A phenylalanine near the N-terminus marks this site, forming a greasy patch with neighbouring leucine and isoleucine side chains. It belongs to the target, the UPF0102 protein GCM10025791_07840 from Halioxenophilus.

Target sequence: MSLIKRFGLRRKAPVDTEVDTIKTGAQAEEFACHYLIRHKHTIVDRNWRCRRGEIDIIAKAPDSLIFVEVKFRSRQDYGTASEMVSASKQAKLINAAQHYLAKHPRYLNQPCRFDLFALQYDTNQTLQINWLKNAFTTS

Starting minibinder, 79 residues long: SKKEREKDLKELLKILKIMKKFMKKKGASKKKIKAIEKLIKAVKEKKPDSEIEQAWIDLKEEAGLITNQFYLEKDKILQ

Predicted structure:
């Protein structure tokens, strides 16, 4: 993945389209980044990958480093969505976070948490935003 | 590939120079400007990705608020 993409520096397509509607996971991730910034978080890294997993967004609040999973569901069916992160995904996120911390030792003594940022359109085509802080813990 | 990486670094350098101008316009301190200058230098010198990534993180730690503002405005600025 290019450094431009990882740093969030790629511009959107410049065409006159209805860009307010989220249709893809990439658009959902972009929305999540803007939302986190408006809620006083700094985006440190994006789409961080290692052999055992990946992290969608790594953000920093004044008191913690935050590993964020972004989940997007388009409106296909009415309302049977799991808000929970599966145990398998939790293990992959934890492994990826451990590798990230090993490569960035400045964060080793900083509190860390795992958040879920869930986006879903309801039956009225209204975007529902559910930012679950501490969606799971390592212990 | 090596050729695509060099092309990506040239484009990144252009974006970072624009970002530096934005930071100056927003009144960034000398310390914040030095942070992006170190990143620009690392990209210019085609340092390993790990070194460029560290300089990026250093910039986000030193100048997070201004870099957040750039991120929110980047589509307009980079047109």
């Amino acid at each position: 993945m290019s450094l431009i993409k990882r740093f969030g520096l790629r511009r959107k397509a410049p065409v006159d389209t209805e860009v307010d509607t989220i249709k893809t996971g990439a658009q959902a991730e972009e929305f999540a980044c803007h939302y986190l910034i408006r809620h006083k978080h700094t985006i440190v890294d994006r789409n961080w990958r290692c052999r055992r997993g990946e992290i969608d967004i790594i953000a920093k609040a004044p008191d913690s480093l935050i590993f964020v999973e972004v989940k997007f569901r388009s409106r296909q069916d009415y309302g049977t969505a799991s808000e929970m992160v599966s145990a398998s995904k939790q293990a992959k996120l934890i492994n990826a976070a451990q590798h990230y911390l090993a490569k960035h030792p400045r964060y080793l003594n900083q509190p860390c948490r795992f958040d879920l940022f869930a986006l879903q359109y309801d039956t009225n085509q209204t975007l529902q935003i559910n930012w679950l802080k501490n969606a799971f813990t390592t212990s | 590939s090596k050729k695509e990486r060099e092309k990506d670094l040239k484009e990144l350098l252009k974006i970072l120079k624009i970002m530096k101008k934005f930071m100056k316009k927003k009144g960034a301190s000398k310390k914040k400007i030095k942070a992006i200058e170190k990143l620009i230098k690392a990209v210019k010198e085609k340092k390993p990705d790990s070194e460029i990534e560290q300089a990026w993180i250093d910039l986000k730690e030193e100048a997070g608020l201004i870099t957040n503002q750039f991120y929110l405005e980047k589509d307009k600025i980079l047109q």

Every structure and binding outcome here comes from a computational prediction, and none from a measurement.

The target's patch comprises Phe7, Leu3, Ile4 and Leu9. The site also takes in a basic loop (Arg10 to Lys12), a helix (Glu30 to Arg38), a strand (Thr42 to Arg46) and a positive region around Lys103 and Arg106. The binder's third helix spans these features, while its first helix touches the patch. Each mutant is made from and compared with the reference, the best design so far, which at first is the starting design.

## Mutant 1: E11L, L72I

What happens when E11L removes a charge and L72I shifts a side chain's branch point?

Prediction: The pair destabilizes the complex. In the reference, binder Glu11 rests against target Ile4, and binder Leu72 against target His34 and Ile37. The mutant cannot be placed reliably, so there are no new contacts to show which swap is responsible.

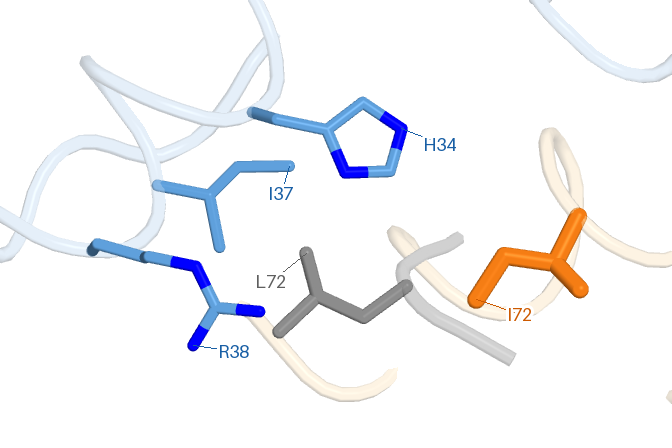
L72I overlaid on the reference pose, with the old side chain gray, the new one orange, and target His34, Ile37 and Arg38 blue. In every panel, a dashed line is a polar contact in that particular model; the text goes by what most predictions agree on, which may be fewer bonds.

## Mutant 2: W56L, L72K

How does the binder fare with a smaller hydrophobe, W56L, and a new charge, L72K?

Prediction: The complex is destabilized, with no dependable pose. Binder Trp56 covers target Phe7 and Leu9 and hydrogen-bonds to the backbone of Val44. Leucine offers less surface and no side-chain donor, while lysine brings charge toward target Ile37. Either could be costly.

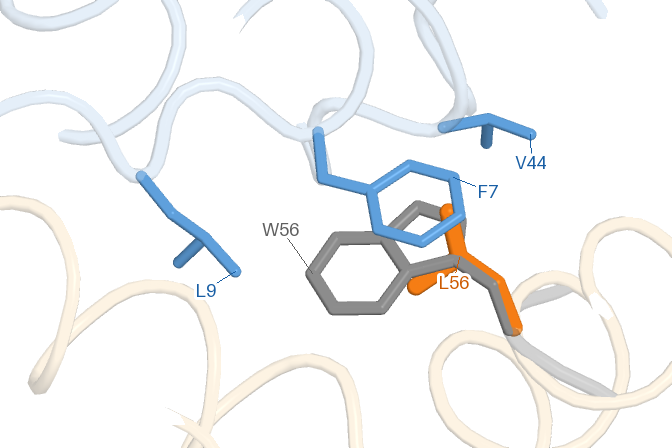
W56L overlaid on the reference pose, beside target Phe7, Leu9 and Val44.

## Mutant 3: L16N, N68H

What follows from making the first helix more polar with L16N and adding a ring with N68H?

Prediction: These swaps destabilize the complex and leave its arrangement uncertain. Binder Asn68 lies against target Ile37 and hydrogen-bonds to the backbone of His41, a fit that histidine may not reproduce. Binder Leu16 only grazes target Leu9, though it could matter to the binder's own fold.

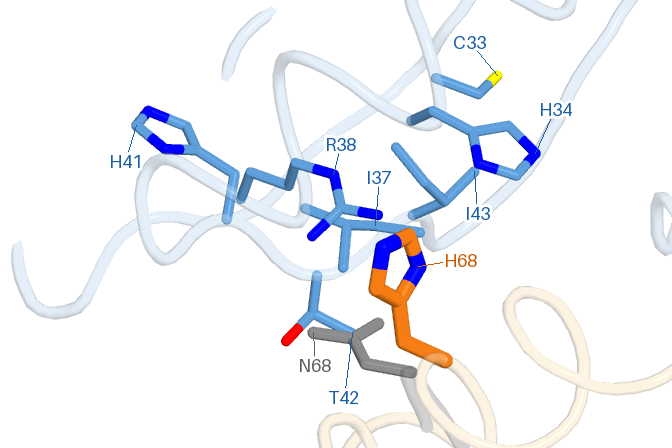
N68H overlaid on the reference pose, near target Ile37, His41, Thr42 and Ile43.

## Mutant 4: L12I, D58L

Suppose L12I reshapes a hydrophobe while D58L removes an acid: what changes?

Prediction: Stability is essentially unchanged, and the reference stays. Binder Ile12 keeps target Leu3 and Ile4 but loses Phe7, and binder Leu58 replaces a salt bridge to target Arg106 with packing. Binder Ile15 and Phe70 also lose touch with target Ile4 and Leu9, respectively. The new packing may offset these losses.

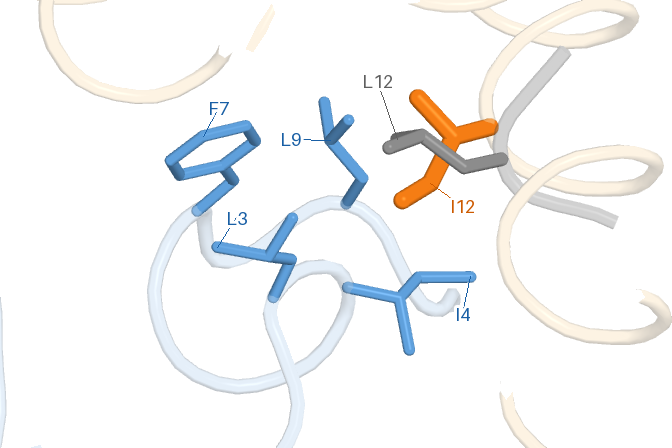
L12I among target Leu3, Ile4, Phe7 and Leu9.

## Mutant 5: F70E

What does F70E, an acid in place of an aromatic ring, do on its own?

Prediction: It destabilizes the complex, and no clear pose emerges. Binder Phe70 leans on target Leu9, and a carboxylate that prefers water is probably a poor partner for that hydrocarbon.

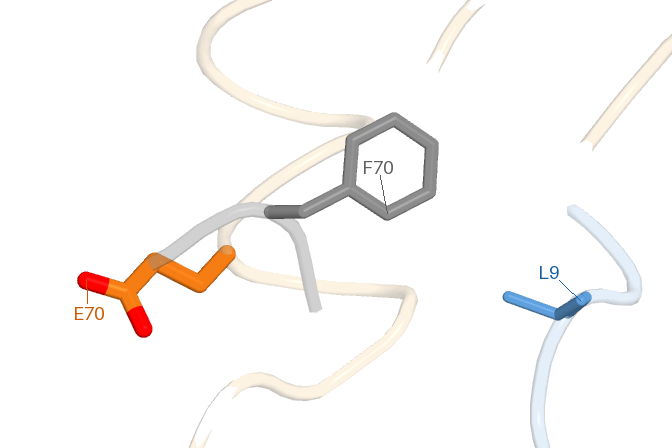
F70E overlaid on the reference pose, next to target Leu9.

## Mutant 6: Y71N, L72F

What if the aromatic ring moves one position along, through Y71N and L72F?

Prediction: The move destabilizes the complex. Binder Tyr71 nestles against target Gly8, Cys33, His34 and Ile37 and hydrogen-bonds to Glu30 and Arg46. Asparagine seems too short to do both jobs. However, the mutant's placement is unreliable, and replacing binder Leu72 may contribute too.

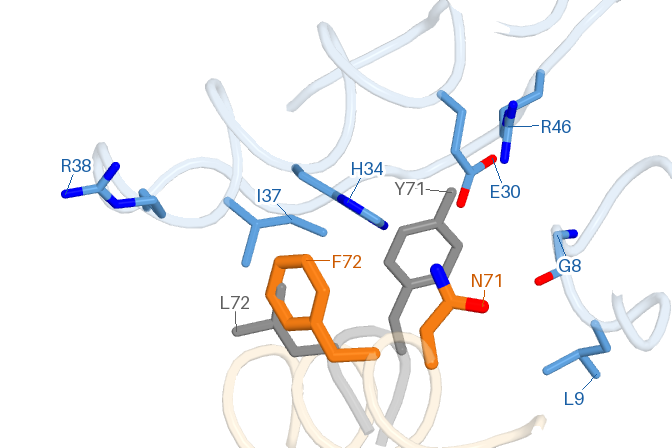
Y71N and L72F with target Gly8, Glu30, His34, Ile37 and Arg46.

## Mutant 7: K60V

How does the target's strand receive K60V, a short hydrophobe in place of a long, charged side chain?

Prediction: The swap stabilizes the complex, and this mutant becomes the reference. Binder Lys60 touches target Thr42 and hydrogen-bonds to the backbone of Ile43, whereas valine sits against target Val44.

A compact nonpolar contact is plausibly worth more here than a hydrogen bond from a flexible lysine. The gain comes even though binder Glu53 leaves target Leu3 and nears the like-charged Asp45, and binder Tyr71 loses its bond to target Arg46.

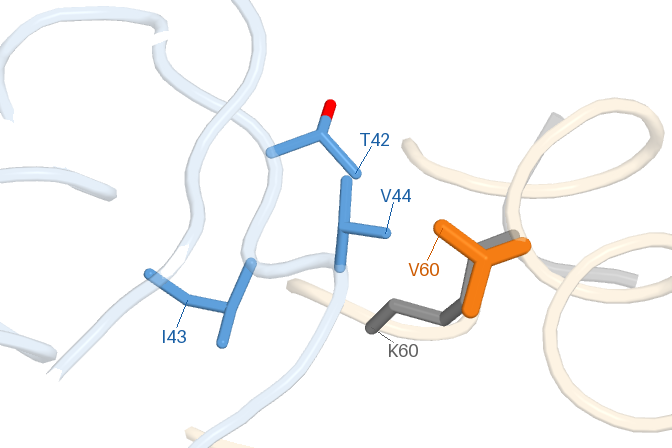
K60V against target Thr42, Ile43 and Val44.

## Mutant 8: D58S, L78F

What comes of pairing a small neutral side chain, D58S, with a bulkier tail, L78F?

Prediction: The complex is strongly destabilized and has no trustworthy pose. Serine cannot keep binder Asp58's salt bridge to target Arg106, and probably cannot pack there as leucine does in mutant 4. Phenylalanine may also disturb the place where binder Leu78 meets target Arg11.

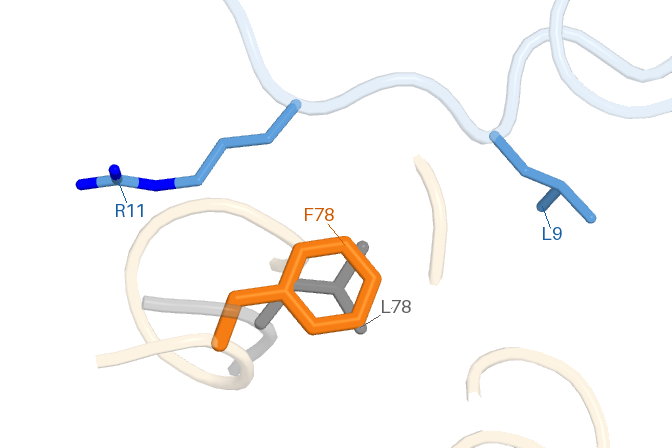
L78F overlaid on the reference pose, near target Leu9 and Arg11.

## Mutant 9: L12I, K74Y

How does L12I behave when its partner is K74Y?

Prediction: Together they destabilize the complex severely, leaving the pose unresolved. Binder Leu12 sits on the Phe7 patch of the target, while binder Lys74 forms a salt bridge with target Glu30 and bonds to the backbone of Arg10. Because mutant 4 tolerates L12I, suspicion falls on losing the lysine, though that swap is not isolated.

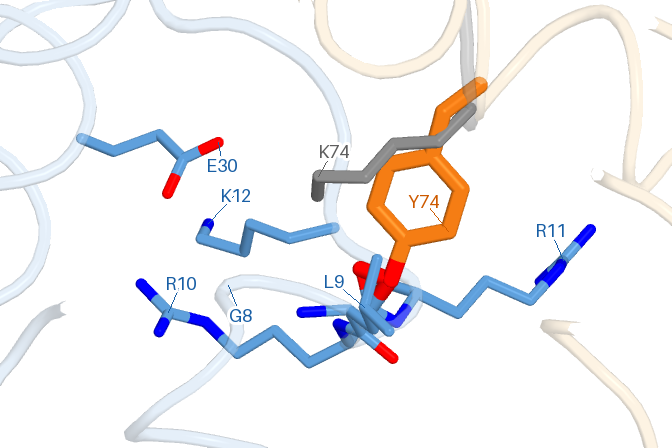
K74Y with target Leu9, Arg10, Arg11 and Glu30.

## Mutant 10: I57Q, N68W

What results when I57Q adds an amide and N68W trades one for a large ring?

Prediction: A large destabilization results, with no reliable placement. Binder Ile57 contacts target Val44, His104, Arg106 and Tyr107, and glutamine may cover them less well. Tryptophan may be too big for binder Asn68's niche beside target Ile37, Thr42 and the His41 backbone.

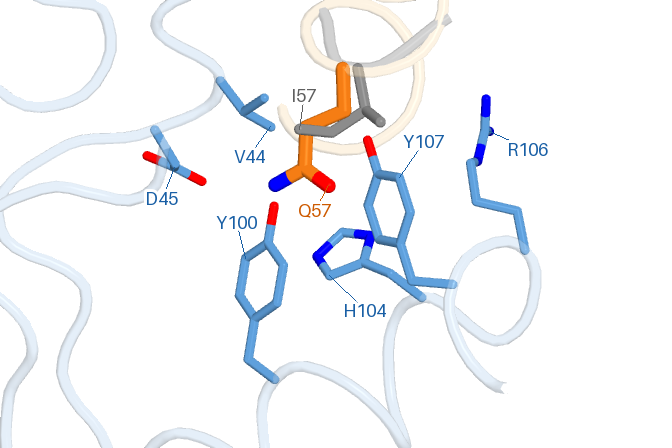
I57Q overlaid on the reference pose, among target Val44, His104, Arg106 and Tyr107.

## Mutant 11: S50E, Q54D

What do two added acids, S50E and Q54D, do near the start of the third helix?

Prediction: They stabilize the complex, and both join the reference. Binder Ser50 has no lasting target contact, but glutamate reaches target Lys103 to form a salt bridge. Binder Gln54's hydrogen bond to target His104 gives way to one from the aspartate's backbone to target Arg106, while binder Glu61 stops packing on that arginine. Negative charge appears to suit this basic region, though each swap's share is unknown.

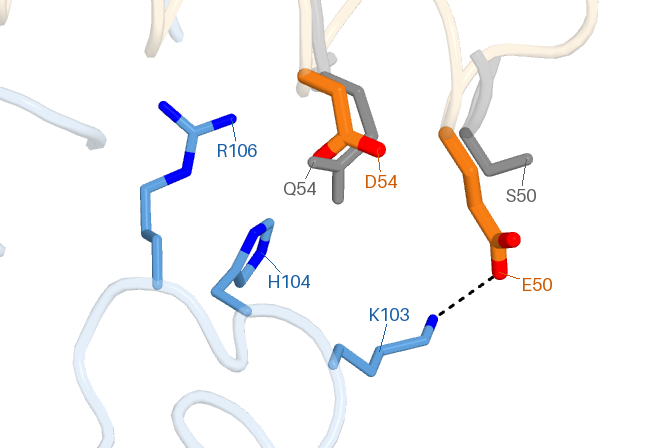
S50E and Q54D with target Lys103, His104 and Arg106.

## Mutant 12: I57P

What is the effect of I57P alone, a proline within the third helix?

Prediction: It greatly destabilizes the complex, and the binder finds no definite pose. Binder Ile57 lies against target Val44, His104 and Arg106. Proline has less reach and lacks the backbone NH that a helix uses for hydrogen bonding, so in this sequence it may cost both packing and helix shape.

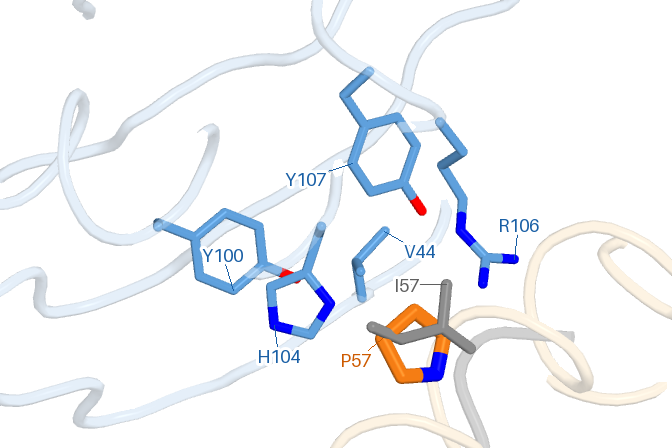
I57P near target Val44, His104, Arg106 and Tyr107.

## Mutant 13: D75P

And what about a proline at the far end of that helix, D75P?

Prediction: The complex is sharply destabilized. Binder Asp75 touches target Arg11 and Lys12 and hydrogen-bonds to the latter's backbone. Proline removes the polar side chain and may distort the helix, but no dependable pose is available to confirm this.

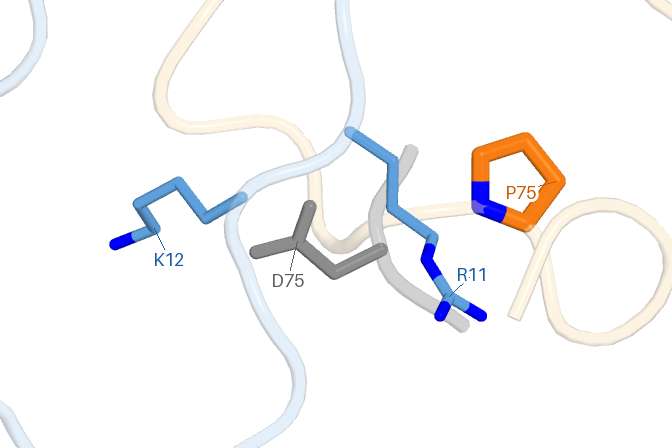
D75P overlaid on the reference pose, beside target Arg11 and Lys12.

## Mutant 14: N68S, L72Y

Where does the balance fall when N68S shrinks one side chain and L72Y enlarges another?

Prediction: On balance, the pair destabilizes the complex. Binder Ser68 only brushes target Ile37, His41 and Thr42, losing asparagine's bond to the His41 backbone. Binder Tyr72 packs and hydrogen-bonds with target Arg38, giving up leucine's contacts with His34 and Ile37. The new interaction apparently fails to repay the losses.

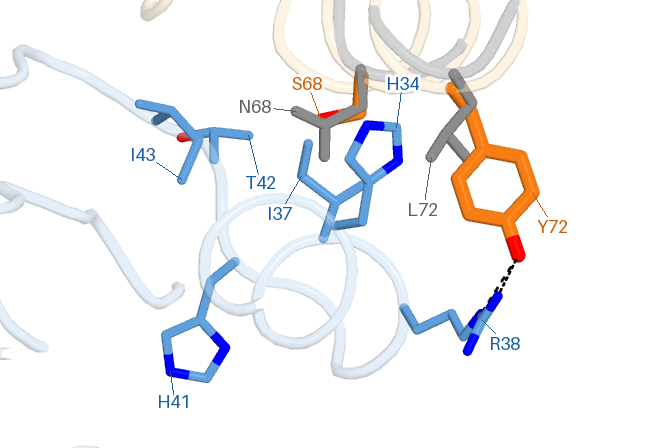
N68S and L72Y with target His34, Ile37, Arg38, His41 and Thr42.

## Mutant 15: E45K, I57P

What happens when I57P comes with E45K, a charge reversal in the second helix?

Prediction: This combination strongly stabilizes the complex and becomes the reference. Binder Pro57 keeps isoleucine's contact with target His104, leaves Val44, and bonds through its own backbone to Arg106. Binder Glu53 regains target Leu3, binder Asp54 forms a salt bridge with target Lys103, and binder Val60 shifts from target Thr42 to Val44. Meanwhile, binder Glu61 loses target Lys60 and Tyr107.

Only E45K separates this mutant from mutant 12, yet binder position 45 has no steady target contact before or after. The contacts do not explain the reversal. An indirect effect on how the helix sits is possible, so the two swaps are best read as a unit.

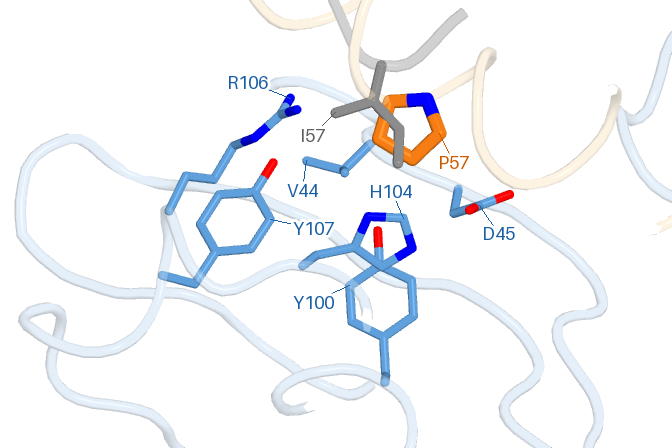
I57P with target Val44, Asp45, His104 and Arg106.

## Mutant 16: L12Y, P57E

How does the reference respond to a larger side chain, L12Y, and another acid, P57E?

Prediction: The swaps destabilize the complex markedly, and its geometry becomes uncertain. Tyrosine may crowd binder Leu12's seat on target Leu3, Ile4 and Phe7. Glutamate could undo the arrangement around binder Pro57, even though its charge complements target Arg106.

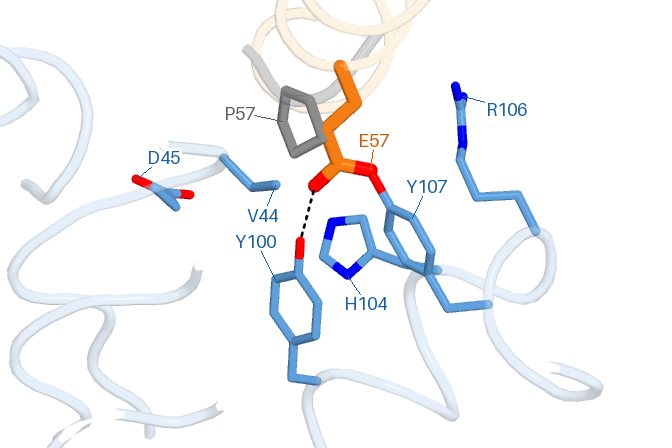
P57E near target Val44, Asp45, His104 and Arg106.

## Mutant 17: E50G, L72A

What does trimming two side chains, with E50G and L72A, bring?

Prediction: It heavily destabilizes the complex. Binder Gly50 loses the salt bridge to target Lys103, and binder Ala72 no longer reaches target His34 and Ile37. Other links also go: binder Asp54 to target Lys103, binder Pro57 to target Arg106, and binder Asn68 to the target Ile43 backbone. This suggests loosening along much of the helix.

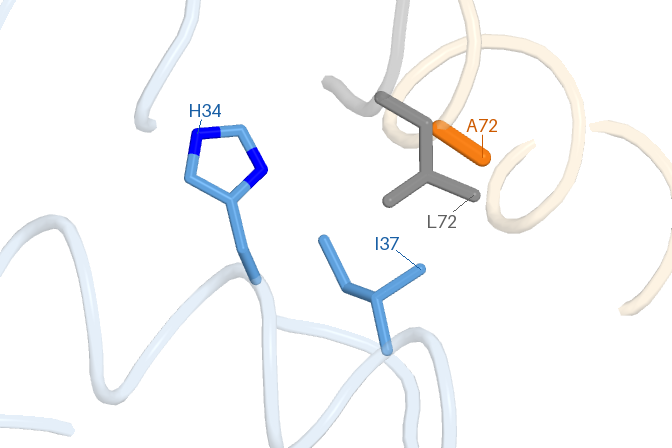
L72A opposite target His34 and Ile37.

## Mutant 18: L65A, L78P

What if two leucines are replaced, through L65A in the third helix and L78P in the tail?

Prediction: The complex is stabilized, and both swaps enter the reference. Binder position 65 has no steady target contact either way, and position 78 only skims the target's basic loop. Nearby, binder Lys74 gains packing on target Leu9, and the backbones of binder Lys74 and Ile77 bond to target Arg11, although binder Pro57 loses its bond to target Arg106. Proline may settle the tail against the loop, but L65A could also contribute.

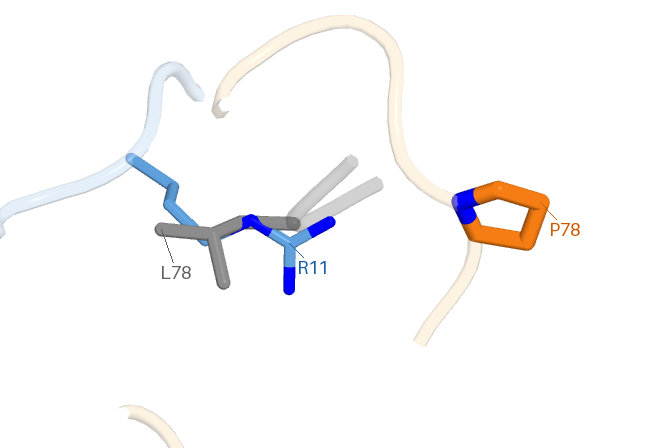
L78P beside target Arg11, with the earlier binder overlaid on the mutant's pose.

## Mutant 19: D49T, D75I

How does exchanging two acids for branched, neutral side chains, D49T and D75I, turn out?

Prediction: The exchange destabilizes the complex by a wide margin. Binder Thr49 still touches target Leu3, but binder Ile75 abandons target Lys12, packing on Glu30 and bonding through its own backbone to His34. Binder Ile52 loses target Phe7, and binder Tyr71 loses target Gly8 and Cys33. A new bond from binder Asp8 to the target Leu3 backbone seems too little to compensate.

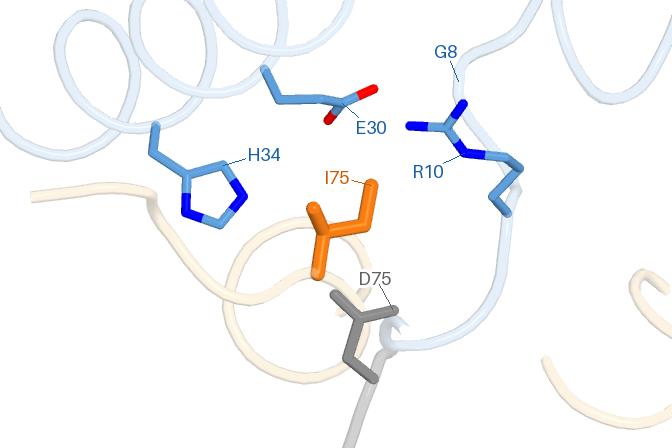
D75I near target Gly8, Arg10, Glu30 and His34, with the earlier binder overlaid on the mutant's pose.

## What the target wants

The best design is mutant 18, which carries E45K, S50E, Q54D, I57P, K60V, L65A and L78P. Together these swaps are predicted to stabilize the complex greatly relative to the start, and the interface is modelled with confidence.

Final sequence: SKKEREKDLKELLKILKIMKKFMKKKGASKKKIKAIEKLIKAVKKKKPDEEIEDAWPDLVEEAGAITNQFYLEKDKIPQ

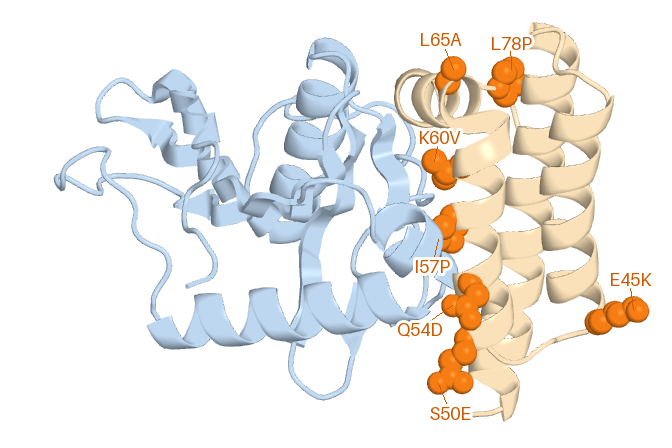
The whole final complex, with the target pale blue, the binder pale orange, and side chains that differ from the start as orange spheres.

The predictions favor hydrophobic cover for the target's Phe7 patch, supplied by binder Leu12, Ile15, Ile52, Trp56 and Phe70. Along the target's helix and strand, they favor an aromatic at binder position 71, leucine at 72, an asparagine at 68 that bonds to the target backbone, and a compact valine at 60. Single swaps support the choices at 60 and 70, while the others rest on contacts or paired swaps.

Around this core, the predictions favor complementary polar groups. Acids at binder positions 50, 54 and 58 suit the region of target Lys103 and Arg106, although a mutant with leucine at 58 is tolerated. Binder Glu53 pairs with target Arg6, binder Lys74 with target Glu30, and binder Asp75 with the target Lys12 backbone.

The modelled outcomes argue against an acid at binder position 70, proline at 75, and combinations that replace Trp56, Asn68, Tyr71, Leu72, Lys74 or Asp75. They favor proline at binder position 57 only in the company of Lys45.